The target was a flavin reductase-like domain-containing protein: MHHQISPAILYWGTPVVLITSENEDGTSNIAPMSSAWWLGDRSMIGLGSSAQTTKNIIRTQQCVLNLPSEDMTAHVNSLARTTGANPVNAWKESAGYRFVKDKFAHAKLTPQPSDLVSPSRIQECPVHMEAELTEATGLMKDSPSEKGTIFAMELKILRVHVEDELRLGGYANRIDSEKWQPLIMCFSEFYGMGKTKLVPSRLSEIDEEAYRSRPPKAPATQIATDNEEKYVLISEKHGGSRELV

The starting binder was a nanobody, numbered sequentially along its chain: QVQLVETGGGLVQPGGSLRLSCTASGFTFKHKRMNWVRQAPGKGLEWLSLIKQVGGDTSYADSVKGRFTISRDNAKNTLYLQMNSLQPDDTAVYFCARQNLVKIDPTDPPFDHWGQGTQVTVSS

The two are predicted to dock like this:
Amino acid sequence: MHHQISPAILYWGTPVVLITSENEDGTSNIAPMSSAWWLGDRSMIGLGSSAQTTKNIIRTQQCVLNLPSEDMTAHVNSLARTTGANPVNAWKESAGYRFVKDKFAHAKLTPQPSDLVSPSRIQECPVHMEAELTEATGLMKDSPSEKGTIFAMELKILRVHVEDELRLGGYANRIDSEKWQPLIMCFSEFYGMGKTKLVPSRLSEIDEEAYRSRPPKAPATQIATDNEEKYVLISEKHGGSRELV
Amino acid sequence: QVQLVETGGGLVQPGGSLRLSCTASGFTFKHKRMNWVRQAPGKGLEWLSLIKQVGGDTSYADSVKGRFTISRDNAKNTLYLQMNSLQPDDTAVYFCARQNLVKIDPTDPPFDHWGQGTQVTVSS
């Protein structure tokens, strides 16, 4: 029996992301969020329009998505109700936010230079994704009083860094899903994944290279030809469409 | 206080070359994607070329690919367009334009700041 409800929040379980972005003075801000998903070489993230992170990303068109592991709850909690914006706006002040200039020191996190973008990576996070903004779309267009108060931002992922231990043995570019232990946000509480893999997924029967948005750059005579044939065969075998999880 | 100022236009014979410059101020130039757009007499705006923030990724309209080269010098806050093999139908006002990646309304423009334009005339 289902019940009809109207919840104030809709956070059904998503990975926590620590977004680093460049402030006007060149330092890096850190902000925790969990409104993020990935498809192809893209990420979509959701941010409030007044957030310092939002202003930084719109200005610089760059950020880093840093993924904390489940053992990093103390670092992430230390960032709760902090803002890189000074002065603190009235809503945030009433909600108990305070300005913190050095988010890295405050959260006991170590900045690490990025390769392609200006904001620092967070050394303690096992996964870093350097990203560029391709579009920021204001949401809530059907509600005049809320129009543009939230952005959906499309990010192109430019470079992925992972701790070596997370890589699947024998593969340069694959993650061992049994070793990755993300921190999860569910209805404003933190969780890990808990148990190991439950069952083999039928979706995993498709080689993940079939989902690559752009072919790897390779000598035309070898890798590109093999990849194109492999992708076509896999797609035809599964009917050419797929529900993504 | 955002300003974009194009220079380098003029009269050139068919087959000739020109190099346009666009000097930017009032924003951090290296953070923004930059474009060249032209408007021929009596016609609409035509997008020509895009260059991303740091040094590499460029795109061209088919009408100018192979003849025009976009480049930028972030240290000088300057955007360039090298135009070769010019033809009479390249006659237009050429604008540099800063890309707008923010879309709140469907009518929000793809470019949020423009220069005044520089006239290029290709005539024998």

All structures and binding effects were computed rather than measured, and may be mistaken.

The first mutant carried Lys32Met in the binder's CDR1, where lysine hydrogen-bonded to the backbone of target Ile58 and Arg59. The mutation was predicted to be damaging, and the starting design remained the current lead. No reliable bound structure emerged. Methionine has much of lysine's reach but no amino group, so it probably left the target's backbone carbonyls without a donor.

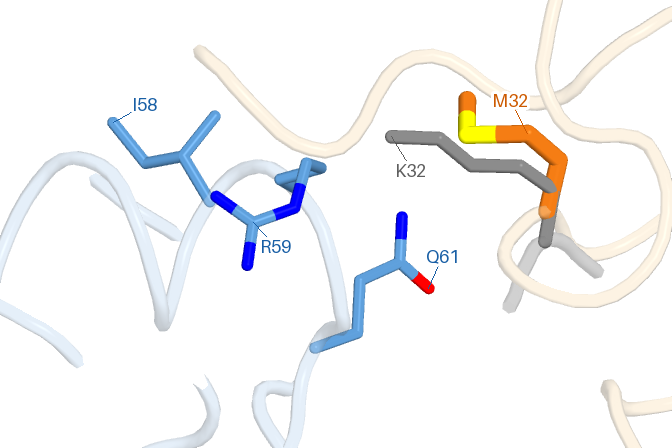
Lys32Met is shown beside target Ile58, Arg59 and Gln61, with the old side chain gray, the new one orange and target residues blue. Here and below, any dashes link polar atoms that lie close in one sampled model; the description keeps to bonds found in a majority of the models.

Leu101Asp altered a CDR3 leucine that lay against target Gln61, Leu133 and Thr134 and made a backbone-to-backbone hydrogen bond with Ala136. Predicted to be severely damaging, it was set aside. The mutant could not be placed with confidence, but a likely cause was the cost of burying a charge where a nonpolar side chain had fitted.

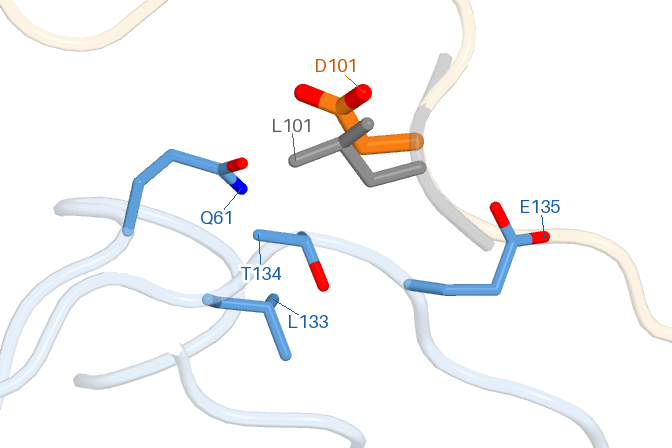
Leu101Asp is shown with target Gln61, Leu133, Thr134 and Glu135.

In His31Ser, the residue replaced was a CDR1 histidine that hydrogen-bonded to target Glu22 and rested on Thr60. This change was predicted to be damaging and was not kept. Its contacts were uncertain, although serine was presumably too small to cover Thr60 as the imidazole ring had.

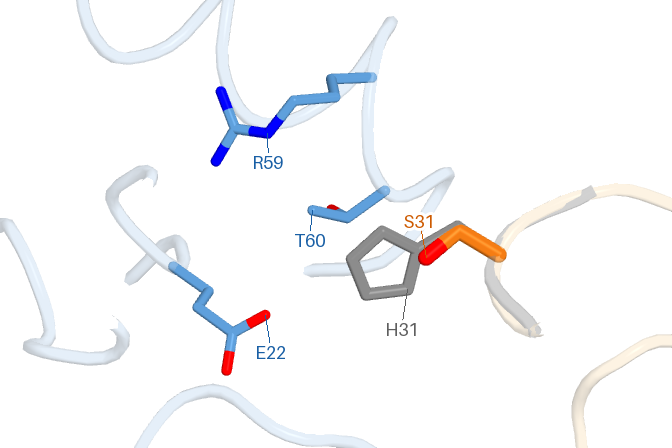
His31Ser is shown near target Glu22, Arg59 and Thr60.

Arg33Ile/Asp105Phe exchanged two charged binder residues for hydrophobic ones. Arg33 in CDR1 formed a salt bridge with target Glu132 and a hydrogen bond to the Leu133 backbone, while Asp105 in CDR3 paired with target Lys147. Together the mutations were predicted to be highly damaging, so the current lead stood. The binding geometry was unresolved. Removing two salt bridges offered a plausible explanation, but neither mutation could be blamed alone.

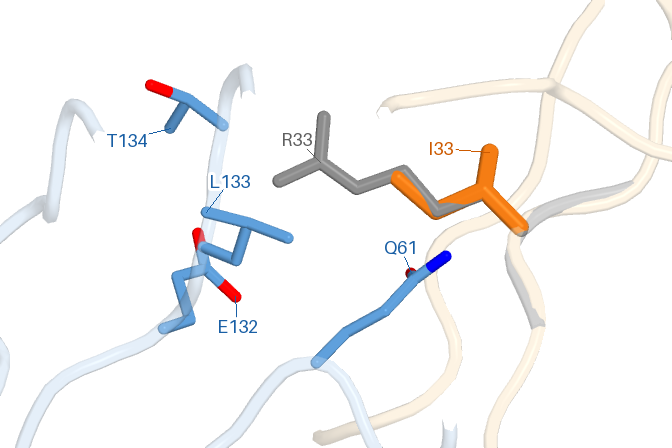
Arg33Ile is overlaid on the earlier pose beside target Gln61, Glu132, Leu133 and Thr134.

Lys103Asn changed a CDR3 residue that leaned on target Glu135 while its backbone hydrogen-bonded to those of Ala136 and Gly138. Asparagine was predicted to be damaging here, and lysine stayed. No dependable pose was obtained. Although any backbone could seem equally suited to such strand-like pairing, side chains influence its shape, and asparagine may have disfavored the extended conformation as well as offering Glu135 less surface.

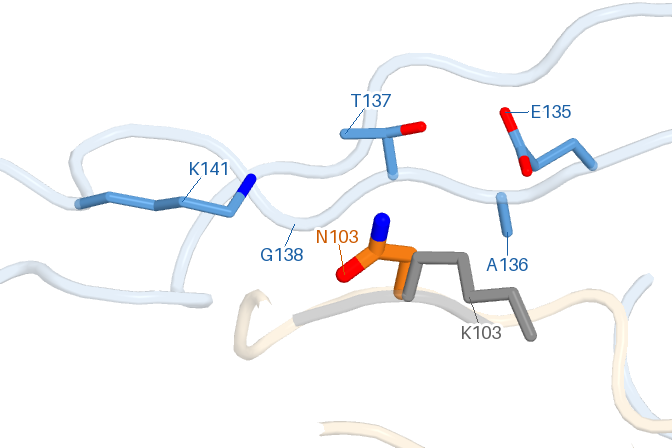
Lys103Asn is overlaid on the earlier pose beside target Glu135, Ala136, Thr137 and Gly138.

Gly55Leu placed a side chain at a CDR2 position that had no persistent contact with the target. It was predicted to be advantageous, and this mutant became the current lead. Leu55 nestled against target Leu116 and Leu158, and the binder shifted. Binder Val54 now also touched Leu116, and binder Gln53 gained packing and a hydrogen bond to the backbone at target Gln61, whereas binder Arg33 lost its salt bridge to Glu132. Covering the hydrophobic patch apparently outweighed that loss.

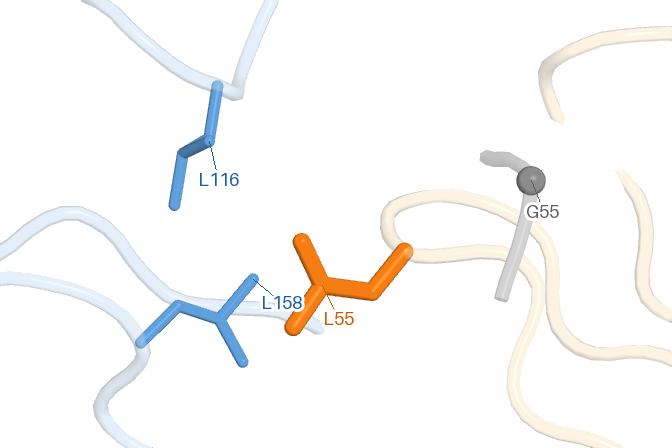
Gly55Leu is shown with target Leu116 and Leu158.

The next mutant, Leu55Phe/Asp105Gly, replaced both the leucine on that patch and the aspartate paired with target Lys147. The combination was predicted to be strongly damaging and was dropped. With no trustworthy pose, the causes could only be inferred: phenylalanine might have crowded the patch, while glycine removed a charge and might have loosened CDR3. Their effects could not be separated.

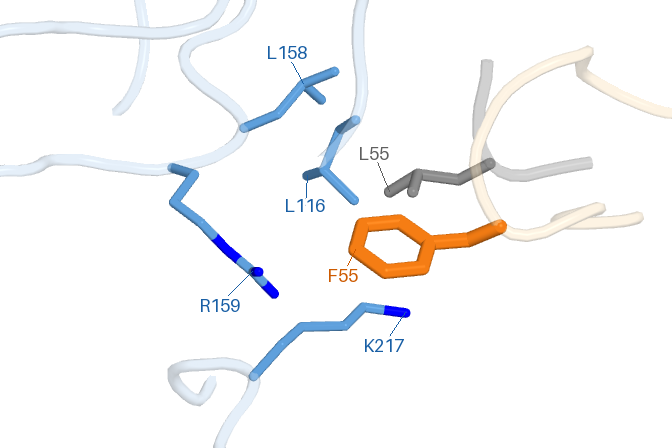
Leu55Phe is shown among target Leu116, Leu158, Arg159 and Lys217.

His31Ala/Leu101Phe shortened the binder residue touching target Glu22 and Thr60 and enlarged the one lying against Gln61, Leu133 and Thr134. The pair was predicted to be very damaging, leaving the current lead unchanged. New contacts could not be assigned. Lost histidine contacts, a poor fit for the rigid phenyl ring, or both could have been responsible.

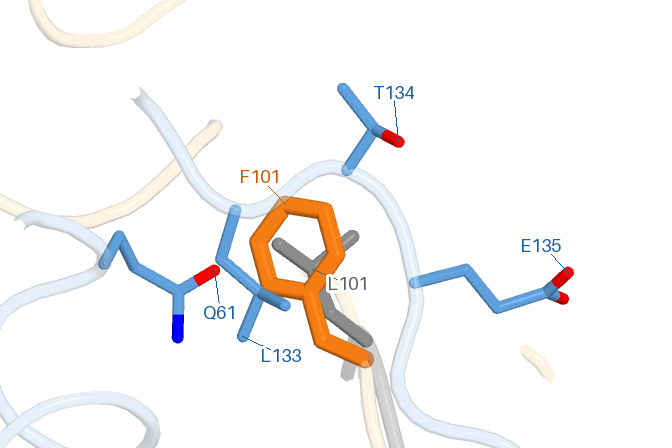
Leu101Phe is shown with target Gln61, Leu133, Thr134 and Glu135.

His31Thr put a small, branched alcohol in place of the histidine that met target Glu22 and Thr60. Threonine was predicted to be severely damaging and was not adopted. This mutant had no well-defined bound position either. Read alongside His31Ser, it suggested that a hydroxyl on a short side chain could not replace the reach and flat surface of the ring.

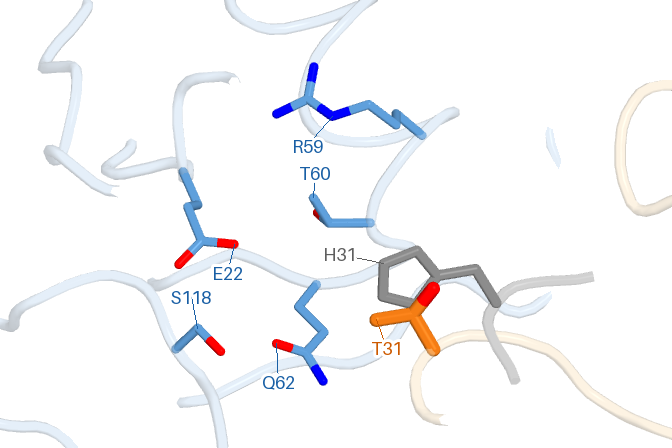
His31Thr is shown near target Glu22, Arg59, Thr60 and Gln62.

Lys32Arg altered the CDR1 lysine, which in the current lead donated a hydrogen bond to the backbone of target Arg59. The exchange was predicted to be highly damaging, so lysine was retained. The complex could not be modelled reliably. Positive charge alone was evidently insufficient, perhaps because the broad guanidinium group did not fit where a compact amino group had.

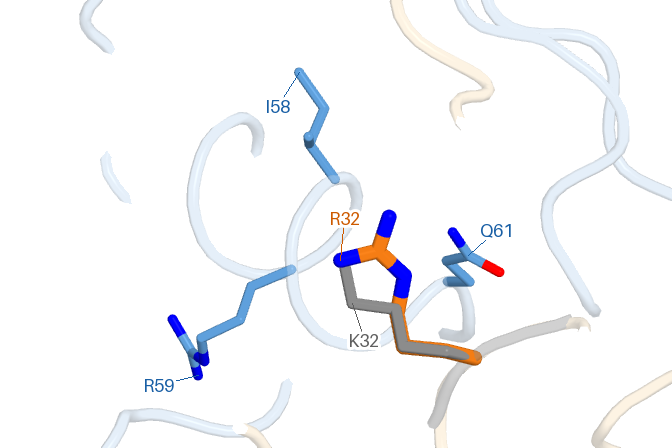
Lys32Arg is overlaid on the earlier pose beside target Ile58, Arg59 and Gln61.

In Lys32Phe/Asp105Glu, an aromatic ring replaced the lysine bonded to target Arg59, and the acid paired with target Lys147 grew by one methylene group. This mutant was predicted to be strongly damaging and went no further. Its pose was uncertain. Phenylalanine's inability to donate a side-chain hydrogen bond fitted the earlier preference for lysine, but whether glutamate alone would have been tolerated remained unknown.

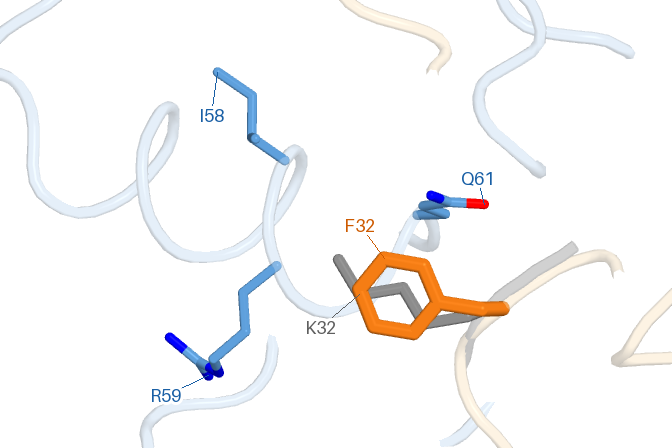
Lys32Phe is shown with target Ile58, Arg59 and Gln61.

Val54Ile added one carbon to a CDR2 side chain that touched target Gln62, Leu116, Val117 and Leu158. Predicted to be advantageous, it joined Leu55 in the current lead. Ile54 kept those contacts and also reached target Glu132, although binder Gln53 lost its packing on Gln61 and its bond to that residue's backbone. Isoleucine probably filled the largely nonpolar space more completely while preserving valine's branched shape.

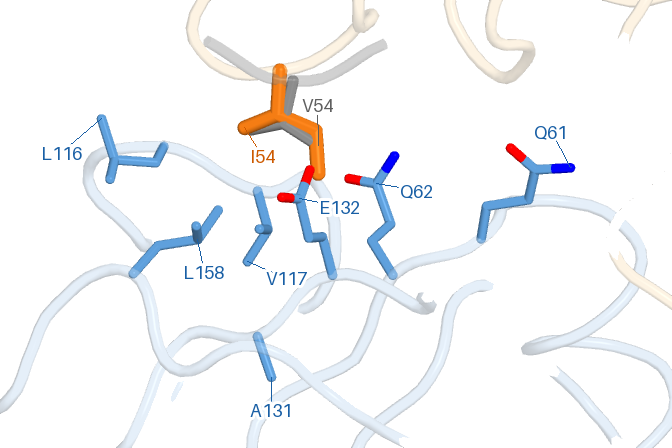
Val54Ile is shown among target Gln62, Leu116, Val117, Glu132 and Leu158.

Pro106Ser/Phe111Ile changed two CDR3 residues, neither of which touched the target consistently. The double mutation was predicted to be severely damaging and was discarded. No credible pose resulted, and direct contacts did not explain the outcome. The proline's rigidity or the phenylalanine's packing within the nanobody may have helped to hold the loop in shape.

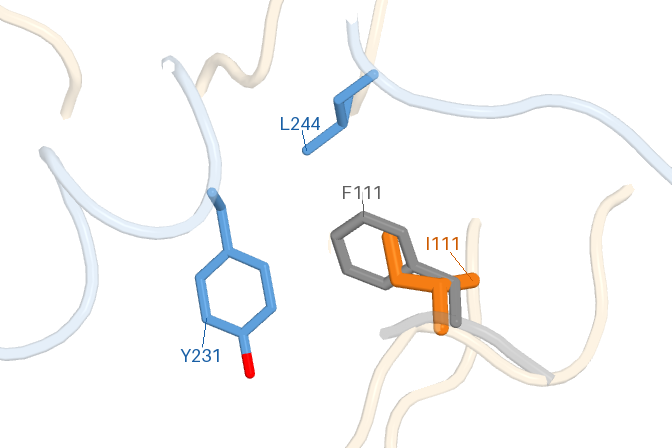
Phe111Ile is overlaid on the earlier pose with target Tyr231 and Leu244.

Arg33Trp/Gln53Ser spanned CDR1 and CDR2. By now binder Arg33 only grazed target Gln61, Leu133 and Thr134, while binder Gln53 hydrogen-bonded to Gln61. The pair was predicted to be advantageous, and both mutations entered the current lead. Trp33 lay against target Glu132 and Thr134 and hydrogen-bonded to Glu132, whereas Ser53 made only glancing contact with Gln61 and Glu132. As the pose shifted, binder Lys32 regained its bond to the target Ile58 backbone, and binder His31 lost its bond to Glu22 but formed one through its own backbone to Gln61. The indole's broad face and NH donor plausibly suited this site, and serine may have made room for the shift, but neither mutation was tested alone.

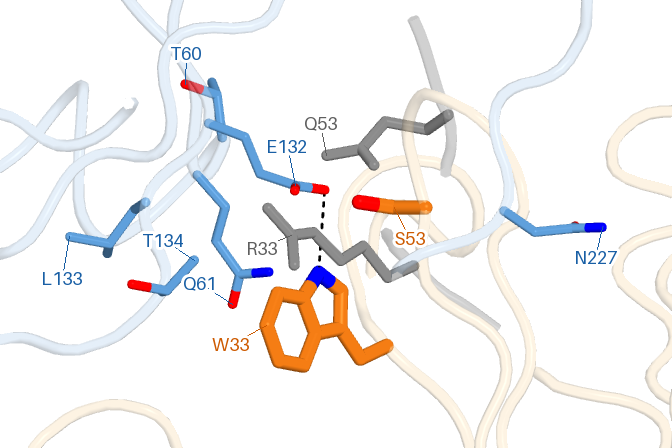
Arg33Trp/Gln53Ser is shown with target Thr60, Gln61, Glu132, Leu133 and Thr134.

The best design overall, Arg33Trp/Gln53Ser/Val54Ile/Gly55Leu, had a confidently modelled interface and was predicted to bind far better than the starting nanobody. Its sequence was: QVQLVETGGGLVQPGGSLRLSCTASGFTFKHKWMNWVRQAPGKGLEWLSLIKSILGDTSYADSVKGRFTISRDNAKNTLYLQMNSLQPDDTAVYFCARQNLVKIDPTDPPFDHWGQGTQVTVSS

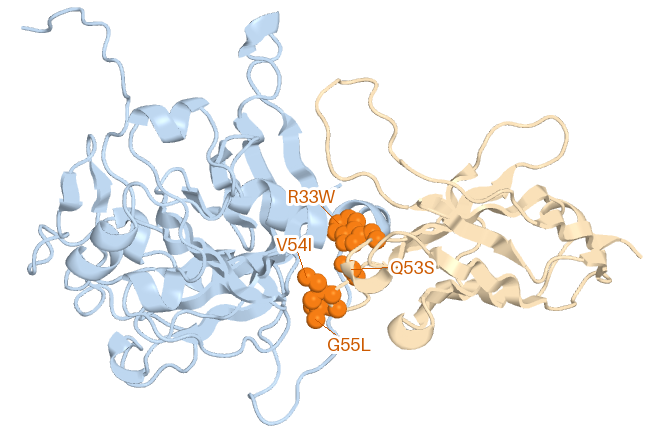
The whole final complex is shown with the target pale blue, the binder pale orange and the side chains that differ from the start as orange spheres.

Against this target, the predictions favored branched aliphatic side chains at binder positions 54 and 55, with isoleucine and leucine covering the patch around target Leu116 and Leu158. They also favored tryptophan at position 33, against target Glu132 and Thr134, when accompanied by serine at 53. Elsewhere in CDR1 they preferred the His31 ring on target Thr60 and the Lys32 amino group at the backbone of Ile58 and Arg59.

In the favored CDR3, Leu101 and Lys103 paired their backbones with target Ala136 and Gly138 while their side chains packed alongside. The nonpolar Val102 and Ile104, which were never varied, met target Phe151, and the acidic Asp105, never varied alone, paired with target Lys147.

The predictions disfavored small side chains at binder position 31, methionine or even arginine at 32, aspartate at 101 and asparagine at 103. Paired mutations gave less specific grounds for caution about phenylalanine at 32, 55 or 101, removing the charge at 105, and disturbing Pro106 and Phe111 together, even though those two made no lasting contact with the target.